User: The target is a DUF5103 domain-containing protein from Bacteroidales bacterium.
Target sequence: MRNTVILILLLSLLSCDKEVYHNIPKNEKPLLKNNDTVAFMERESNVLDSFLINRTDDYTVSDKRYYQEYIILSYHKIGDNYSFEKFFVQHSANTNISIEGNYFPTYGNADPVDVTVNGIEYKSVFVRHAVNFSDSIPNTVYYSHQYGIIKYTYSDGRSYELINNIE
Starting binder sequence: MSKELKYRLLSNVIPEKYAEKIVEMLGEDYNMNIGKVFPEEDTILLFIKRKDGDKYKPIRIRMKDGDVKVIN

The predicted pose of the binder on its target:
Amino acid sequence: MRNTVILILLLSLLSCDKEVYHNIPKNEKPLLKNNDTVAFMERESNVLDSFLINRTDDYTVSDKRYYQEYIILSYHKIGDNYSFEKFFVQHSANTNISIEGNYFPTYGNADPVDVTVNGIEYKSVFVRHAVNFSDSIPNTVYYSHQYGIIKYTYSDGRSYELINNIE
Amino acid sequence: MSKELKYRLLSNVIPEKYAEKIVEMLGEDYNMNIGKVFPEEDTILLFIKRKDGDKYKPIRIRMKDGDVKVIN
Repeated sequence: MRNTVILILLLSLLSCDKEVYHNIPKNEKPLLKNNDTVAFMERESNVLDSFLINRTDDYTVSDKRYYQEYIILSYHKIGDNYSFEKFFVQHSANTNISIEGNYFPTYGNADPVDVTVNGIEYKSVFVRHAVNFSDSIPNTVYYSHQYGIIKYTYSDGRSYELINNIE
Repeated sequence: MSKELKYRLLSNVIPEKYAEKIVEMLGEDYNMNIGKVFPEEDTILLFIKRKDGDKYKPIRIRMKDGDVKVIN
């Protein structure tokens, strides 16, 4: 009896000391790889916007025991020497998106929707709206965990749609 | 990424006095994006990358008593 209680207490102490990992579910991880190229076309003008993907998979650590997995997708416009990415997508427990310094806060109760973009049906798409409106930057992005950004629109009605799906 | 843009991003989510100090700490050599604000811990998580670097890395900054301190 006493030895069993001591063993239970020792097992409890071991459990309290264990590292905790909060991983991204497999179905929430993107198919986009580092150095992939993605392209978008504006629906009416056929203007092309092409990007090189920078992907980082890692963990944040808090108090050296709590590890939170995160994935960053940075979209760097091809042919642009500006050092700031056009899109920054950070996914962990939530998804945060920044477009040229405009922060799109996570909306916890917003359900994803199914949308058709460039003739392709995408499931479970998150629609994010900019906090501040400007004619010079997108005000809405359509984000898929698997495919990344699939569409972005401007307040003046310009609509850029993904044209090259990854395999 | 300019100091002015960093300041505008930060001042939307934290007090201006802390935004100023964080911008001075990062200077112009880093790009910066906001990860999460933890108001009850007086802490902000940022993702930073040197302009010539490959990867964003997380940093946590404590904002307390008029000062800022990296805590990881």
Every structure and every binding outcome discussed here is computed; none has been measured. Trial 1 makes two changes to the starting binder, Lys36Gly and Asn72Gln. Lys36, on the first strand, has no steady contact with the target, and Asn72, at the end of the fourth strand, only grazes the target's Val61. What happens?

Reply: The pair is predicted to be very helpful, so the design with both changes becomes the parent. The contacts don't explain so large a gain: Gly36 lightly touches the target's Tyr103, Gln72 stays near Val61 much as before, and the binder's Asn33 even loses a hydrogen bond to Ser98. Perhaps losing a long, charged side chain at 36 helps, but the two changes come together and neither can claim the credit.

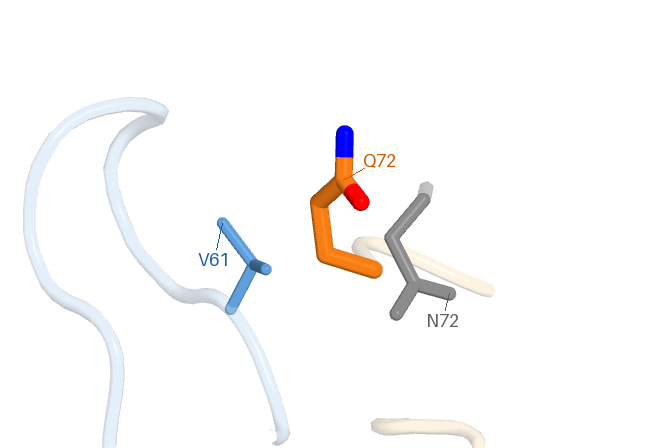
Asn72Gln close-up, with the old side chain in gray, the new one in orange and the target's Val61 in blue. These views use one predicted model apiece and draw its polar contacts as dashes; some don't hold up in repeat predictions, and the text doesn't count them.

User: Trial 2 tries Lys51Val and Tyr56Trp, both in loops. Lys51 has no steady contact in the parent. Tyr56 lies against the target's Glu85 and Phe88 and hydrogen-bonds to Glu85. Does the larger aromatic ring pay off?

Reply: Not in this pairing, which is a poorer predicted binder; the parent stays. Trp56 keeps its packing on Glu85 and Phe88, reaches Ile72 as well, and trades the Glu85 hydrogen bond for one to Ser74. Val51 still touches nothing steadily. Since the contacts at 56 look richer, they don't account for the loss. One possibility is that an oily valine suits an exposed loop less well than lysine.

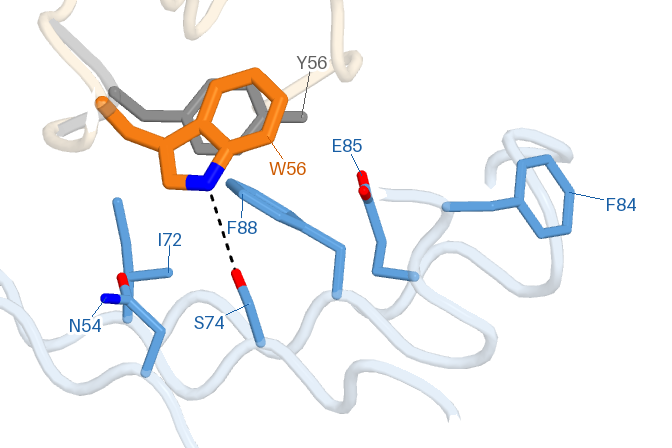
Tyr56Trp close-up, with the target's Ile72, Ser74, Glu85 and Phe88 among the residues drawn.

User: Trial 3 combines Ile34Leu and Lys55Leu. Ile34, on the first strand, packs against the target's Tyr103, while Lys55, in the loop before Tyr56, makes slight contact with Thr56. Are these swaps tolerated?

Reply: They are predicted to be harmful, so the parent is unchanged. Leu34 still packs on Tyr103 and Leu55 still brushes Thr56, but the whole binder settles differently: Asn33 regains its hydrogen bond to Ser98, while Leu5 comes away from Phe84. Leucine has a different shape from isoleucine, which may disturb the fit at 34, though the trial can't separate that from the loss of a charge at 55.

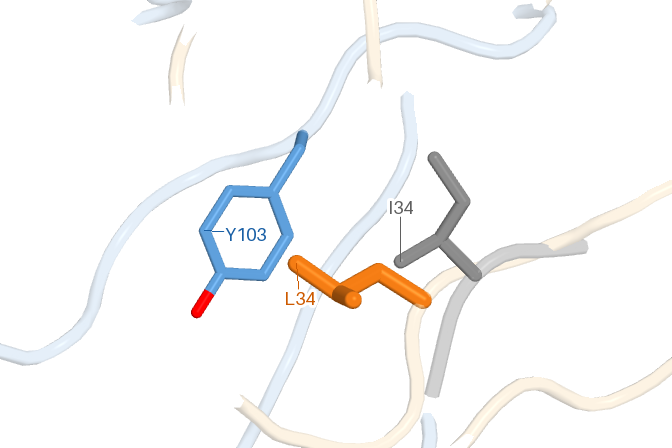
Ile34Leu close-up beside the target's Tyr103.

User: Trial 4 makes three changes: Glu4Lys, Gly36Lys and Gln72Asn. The last two restore the starting residues. Glu4, on the first helix, has no steady contact; Gly36 lightly touches Tyr103 and Gln72 grazes Val61.

Reply: This design is predicted to bind much more weakly, and the parent holds. The model settles on no dependable placement for it, so there are no new contacts to interpret. The result agrees with trial 1, where the opposite changes at 36 and 72 came with a large gain. Glu4Lys also reverses a charge, however, and may share the blame.

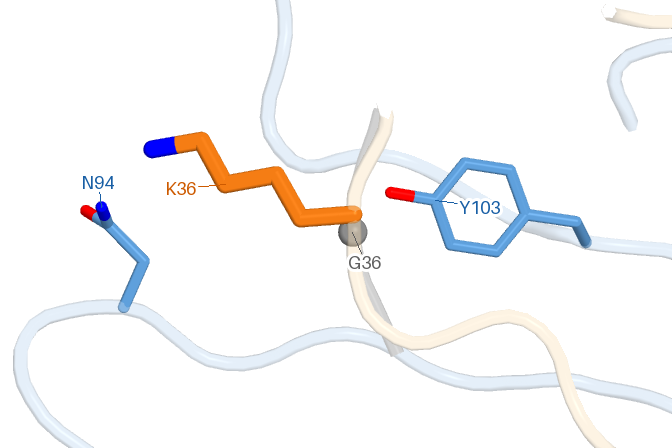
Gly36Lys close-up, with the target's Asn94 and Tyr103.

User: Trial 5 stays on the first strand with Gly35Leu and Gly36Ile. The backbone of Gly35 hydrogen-bonds to the target's Asn96, and Gly36 lies lightly by Tyr103. Could oily side chains add grip?

Reply: The prediction says no: the double change scores far below the parent, which remains in place. Again the modelled placement is too uncertain for its contacts to be read. The likely reason is size. Both glycines sit close to the target, and bulky side chains may not fit there, though the trial doesn't show which one does more harm.

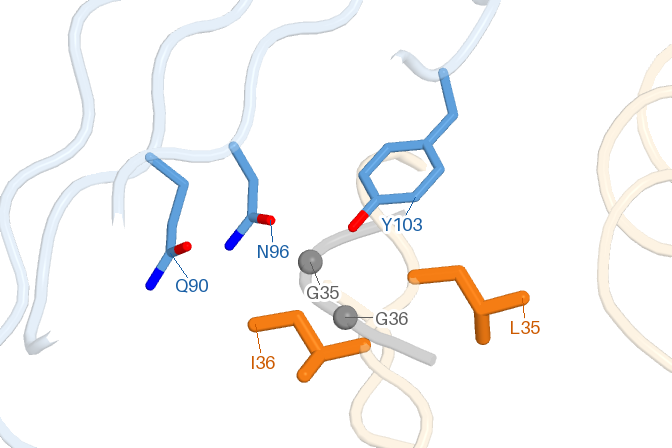
Gly35Leu and Gly36Ile close-up, with the target's Gln90, Asn96 and Tyr103.

User: Trial 6 brings back Tyr56Trp, now with Asn12Gln and Gly53Glu. Asn12, on the first helix, only skims the target's Asn102 and Asn132. Gly53, in the loop, has no steady contact, and Tyr56 is as it was in trial 2.

Reply: This trio is a better predicted binder and becomes the new parent. The side chain of Gln12 now hydrogen-bonds to Asn102 and to the backbone of Tyr103, perhaps because it is longer than asparagine. Trp56 packs on Ile72, Ser74, Glu85 and Phe88 and hydrogen-bonds to Ser74. Glu53 touches nothing steadily. Nearby on the helix, Arg8 gains a hydrogen bond to the backbone of Glu100, and Leu9 and Val13 now pack on Tyr103. The gain belongs to the three together, but it shows that Trp56 can sit in an improved design despite trial 2.

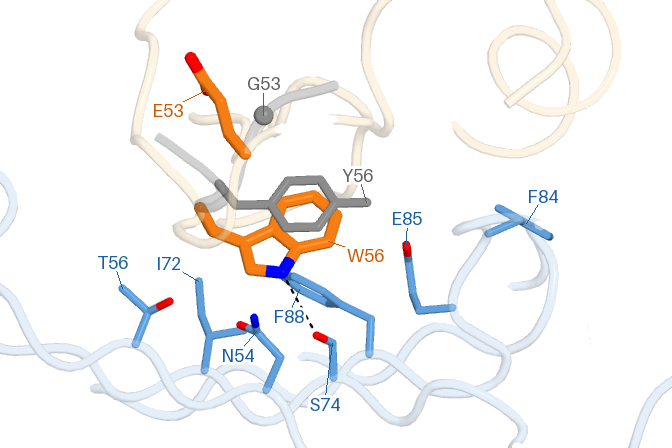
Tyr56Trp and Gly53Glu close-up, with the target's Asn54, Thr56, Ile72, Ser74, Glu85 and Phe88 among the residues drawn.

User: Trial 7 is Leu5Ile with Met32Ala. Leu5, on the first helix, packs on the target's Phe84; Met32, on the first strand, has no steady contact.

Reply: Together they are predicted to be helpful, and this design takes over as the parent. Ile5 still packs on Phe84 and Ala32 still makes no steady contact, so the interface offers no clear reason for the improvement. It may lie in the binder itself, but nothing here tests that.

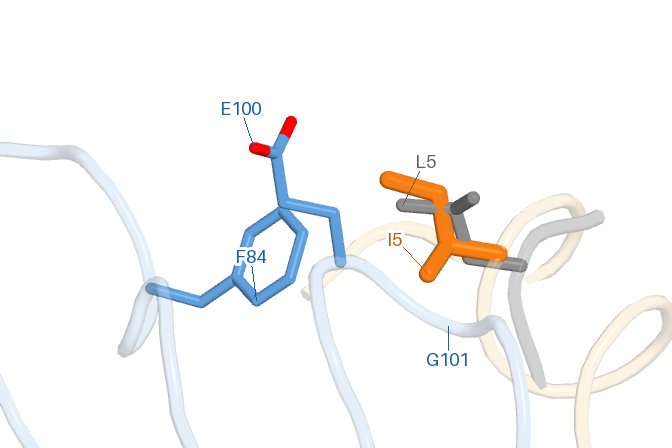
Leu5Ile close-up, with the target's Phe84, Glu100 and Gly101.

User: Trial 8 pairs Leu9Met with Phe47Glu. Leu9, on the helix, packs on Gly101 and Tyr103. Phe47, on the second strand, packs on Thr60, Tyr70, Ile72, Phe88 and Gln90. What does a charge do there?

Reply: The pair is predicted to be very harmful, so the parent stays. Glu47 still lies against Tyr70, Ile72 and Phe88 but loses Thr60 and Gln90, Met9 loses Tyr103, and Trp56 gives up both contacts with Ser74. The likeliest problem is a negative charge set against an oily, aromatic patch, although Leu9Met may contribute.

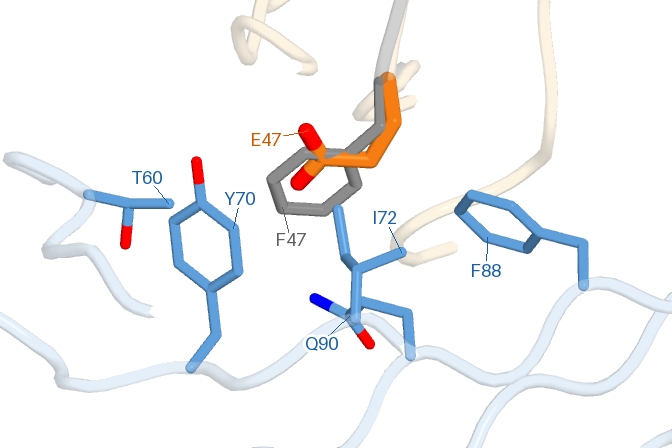
Phe47Glu close-up, with the target's Thr60, Tyr70, Ile72, Phe88 and Gln90.

User: Trial 9 combines Ile5Leu, Asn31Asp and Trp56Tyr, so 5 and 56 return to their starting residues. Ile5 packs on Phe84, Asn31 on the first strand hydrogen-bonds to Glu85, and Trp56 makes the contacts described in trial 6, plus a hydrogen bond from its backbone to Thr56.

Reply: Taken together, the changes are predicted to be harmless: the design scores about level with the parent, which is kept. Leu5 adds packing on Glu100 and Gly101. Tyr56 loses Ser74 and Thr56 but hydrogen-bonds to Glu85. Asp31 puts a negative charge close to that same glutamate, which should be unfavorable, and Asp54 loses its backbone hydrogen bond to Asn54. Gains and losses may be cancelling out.

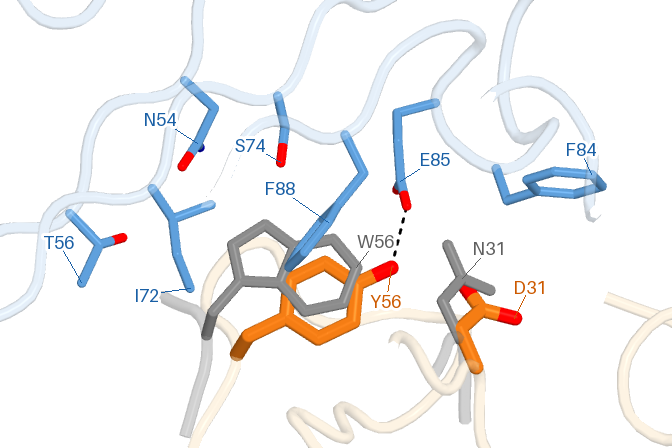
Trp56Tyr and Asn31Asp close-up, with the target's Ile72, Ser74, Glu85 and Phe88 among the residues drawn.

User: Trial 10 is Asn33Val plus Asp54Glu. Asn33, on the first strand, hydrogen-bonds to Glu85 and Ser98 and packs on Phe88. Asp54, in the loop, uses its backbone to hydrogen-bond to Asn54.

Reply: It is predicted to bind much more weakly than the parent, which carries on. Val33 keeps Phe88 but loses both hydrogen bonds, as expected of a side chain with no polar group. Glu54 keeps the bond to Asn54, while Gln12 loses its bond to Asn102. Suspicion falls on 33, without proof.

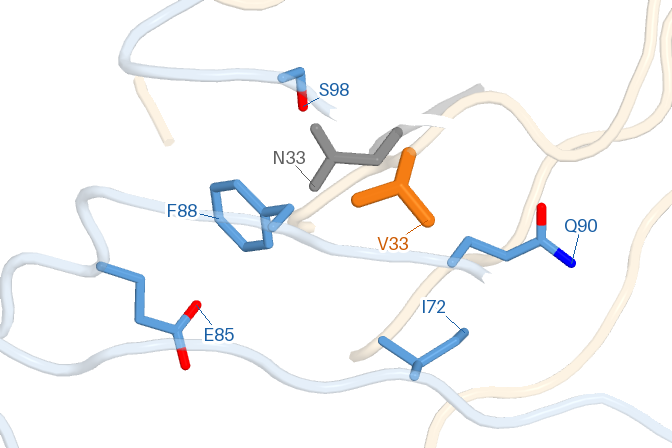
Asn33Val close-up, with the target's Glu85, Phe88 and Ser98 among the residues drawn.

User: Trial 11 tries Leu9Glu and Ile34Phe. Leu9 packs on Gly101 and Tyr103, and Ile34 on Tyr103.

Reply: The double change is a poorer predicted binder, and the parent stands. Glu9 gains hydrogen bonds to Ser98 and Gly101 but no longer packs on Tyr103. Phe34 covers Asn96 and Tyr103, yet Gly35 loses its backbone bond to Asn96. Extra contacts don't guarantee a better prediction; here a charge replaces an oily side chain beside Tyr103, which may be part of the cost.

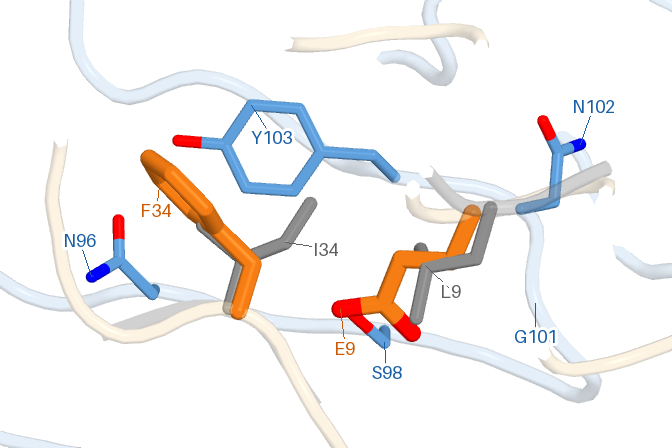
Leu9Glu and Ile34Phe close-up, with the target's Asn96, Ser98, Gly101, Asn102 and Tyr103.

User: Trial 12 changes Arg8Leu, Asn33Ile and Gly35Ser. Arg8's side chain hydrogen-bonds to the backbone of Glu100, Asn33 bonds to Glu85 and Ser98 and packs on Phe88, and Gly35's backbone bonds to Asn96.

Reply: The trio scores far below the parent in the predictions, so nothing carries forward. Leu8 has no steady contact, Ile33 keeps only Phe88, and Ser35 bonds to Gln90 instead of Asn96. The binder also shifts, and Gln12 loses both its hydrogen bonds. Replacing two polar side chains with oily ones probably hurts, but the three effects can't be separated.

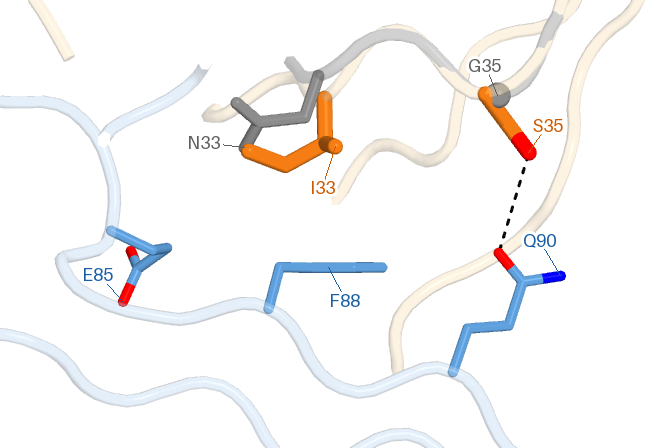
Asn33Ile and Gly35Ser close-up, with the old binder laid onto the new pose and the target's Glu85, Phe88 and Gln90.

User: Trial 13 is Gln12Leu with Phe47Tyr. Gln12 hydrogen-bonds to Asn102 and the backbone of Tyr103; Phe47 fills the patch described in trial 8. Is a tyrosine close enough to phenylalanine?

Reply: This version is predicted to be harmful, and the parent remains. Tyr47 keeps Tyr70, Ile72, Phe88 and Gln90 but loses Thr60. Leu12 packs on Asn102 and Val131 without either hydrogen bond. The lost polar contacts at 12 are a plausible cause, as is an added hydroxyl in the patch around 47.

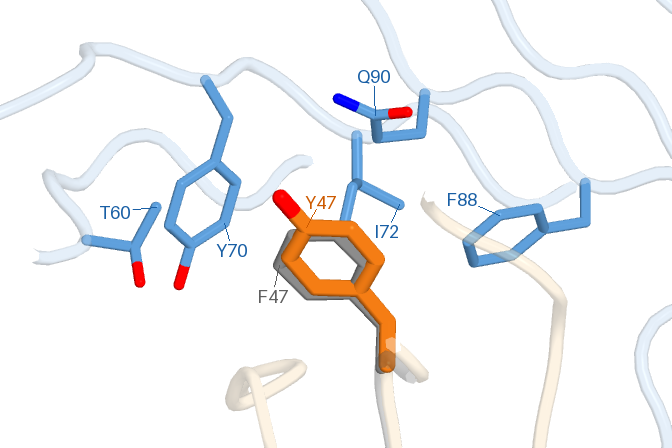
Phe47Tyr close-up, with the target's Thr60, Tyr70, Ile72, Phe88 and Gln90.

User: Trial 14 puts Arg8Gln with Gln12Tyr, both on the first helix. Arg8 bonds to the backbone of Glu100, and Gln12 to Asn102 and the backbone of Tyr103.

Reply: The prediction is much weaker binding, so the parent is kept. Gln8 just grazes Gly101. Tyr12 packs on Tyr103, Val131 and Asn132 and hydrogen-bonds to Asn132, so it is hardly short of contacts. Glutamine, shorter than arginine, may not reach as well at 8, though Tyr12's bulk could matter too.

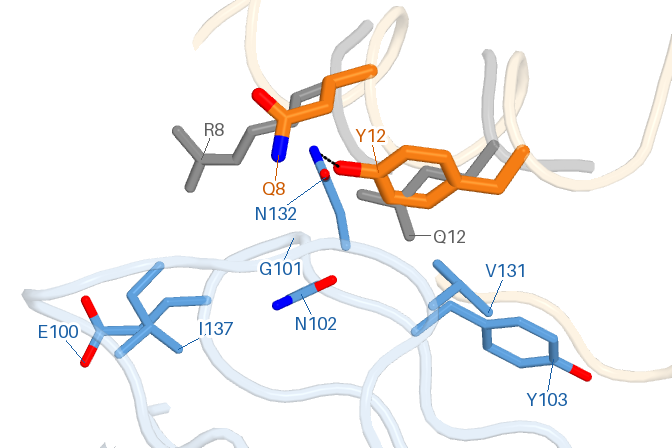
Gln12Tyr and Arg8Gln close-up, with the target's Glu100, Asn102, Tyr103, Val131 and Asn132 among the residues drawn.

User: Trial 15 tests Gln12Ser and Arg60Leu. Gln12 makes the same bonds as before, and Arg60, on the third strand, hydrogen-bonds to the backbone of Val61 through its side chain.

Reply: It is a poorer predicted binder, and the parent doesn't change. Ser12 merely skims Tyr103, Val131 and Asn132, and Leu60 has no steady contact. Serine is probably too short and leucine can't hydrogen-bond through its side chain, so both sites lose polar anchors.

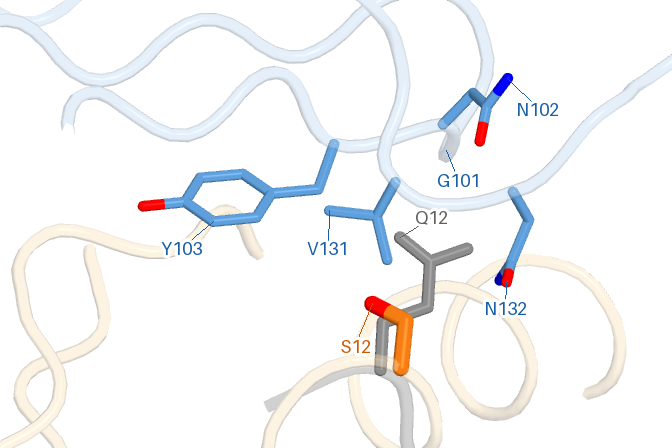
Gln12Ser close-up, with the target's Gly101, Asn102, Tyr103, Val131 and Asn132.

User: Trial 16 joins Ile34Phe to Trp56Tyr. Ile34 packs on Tyr103, and Trp56 has the contacts listed in trials 6 and 9.

Reply: The two are predicted to be very harmful together; the parent stays. Phe34 now packs on Phe104 and Pro105 and pairs with Tyr103 through the backbone. Tyr56 keeps Glu85 and Phe88 only. The binder shifts, Met1 and Ile5 leave Phe84, and Arg8 loses Glu100. Because Trp56Tyr is part of a harmless set in trial 9, the bulkier Phe34 is the likelier culprit, but that isn't isolated.

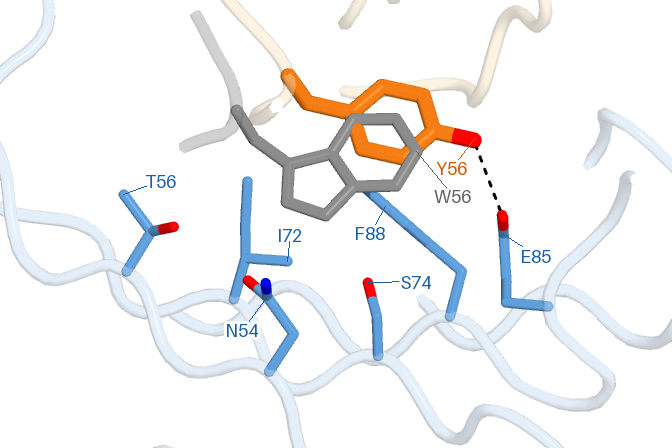
Trp56Tyr close-up, with the target's Thr56, Ile72, Ser74, Glu85 and Phe88 among the residues drawn.

User: Trial 17 is Arg8Gln and Phe47Lys. Arg8 bonds to the backbone of Glu100, and Phe47 packs on Thr60, Tyr70, Ile72, Phe88 and Gln90.

Reply: This design is predicted to bind far more weakly, leaving the parent in place. Its modelled placement is too uncertain to give contacts. A positive charge in place of an oily ring at 47 is a likely reason, with the loss of Arg8 a possible second.

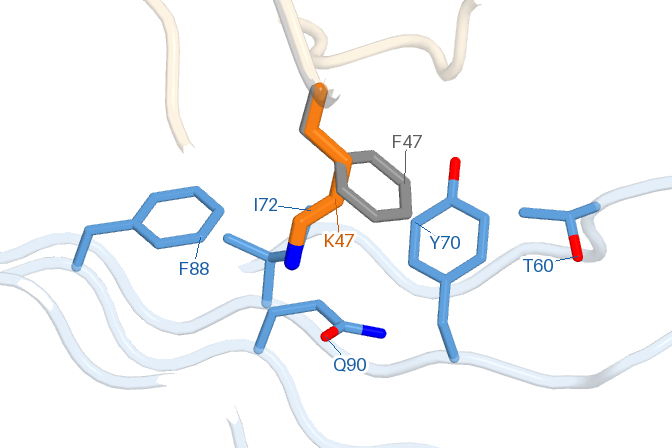
Phe47Lys close-up, with the variant laid onto the earlier design's pose and the target's Thr60, Tyr70, Ile72, Phe88 and Gln90.

User: Which design is best overall, and what does this target want from a binder?

Reply: The best is the parent set in trial 7, predicted to bind far more tightly than the start. It carries Leu5Ile, Asn12Gln, Met32Ala, Lys36Gly, Gly53Glu, Tyr56Trp and Asn72Gln.
Final binder sequence: MSKEIKYRLLSQVIPEKYAEKIVEMLGEDYNANIGGVFPEEDTILLFIKRKDEDKWKPIRIRMKDGDVKVIQ

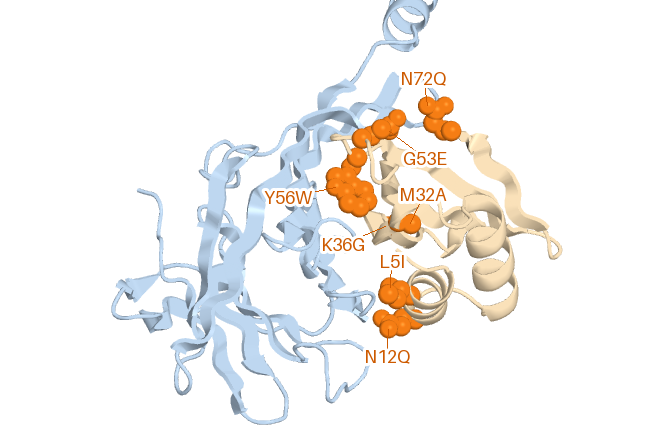
The whole final complex, with the target in pale blue, the binder in pale orange and the side chains that differ from the start as orange spheres.

The predictions favor an oily aromatic at 47, against Thr60, Tyr70, Ile72, Phe88 and Gln90: phenylalanine stays, while sets containing glutamate, lysine or even tyrosine there all lose. Position 56 wants a large aromatic ring, and either tryptophan or tyrosine can serve. At 33, asparagine both hydrogen-bonds to Glu85 and Ser98 and packs on Phe88; sets with valine or isoleucine fall far behind.

On the helix, 8 and 12 favor polar side chains long enough to hydrogen-bond near Glu100, Asn102 and Tyr103. Arginine and glutamine do this, and every set replacing them loses. Position 9 favors leucine, and 5 accepts leucine or isoleucine against Phe84. On the first strand, isoleucine at 34 beats the sets with leucine or phenylalanine, and glycine is favored at 35 and 36, where added side chains accompany losses.

So avoid charge in the oily patch, bulk at the glycines, and oily replacements for the polar anchors. Every trial changes at least two residues, so these remain leanings for single positions, not proofs.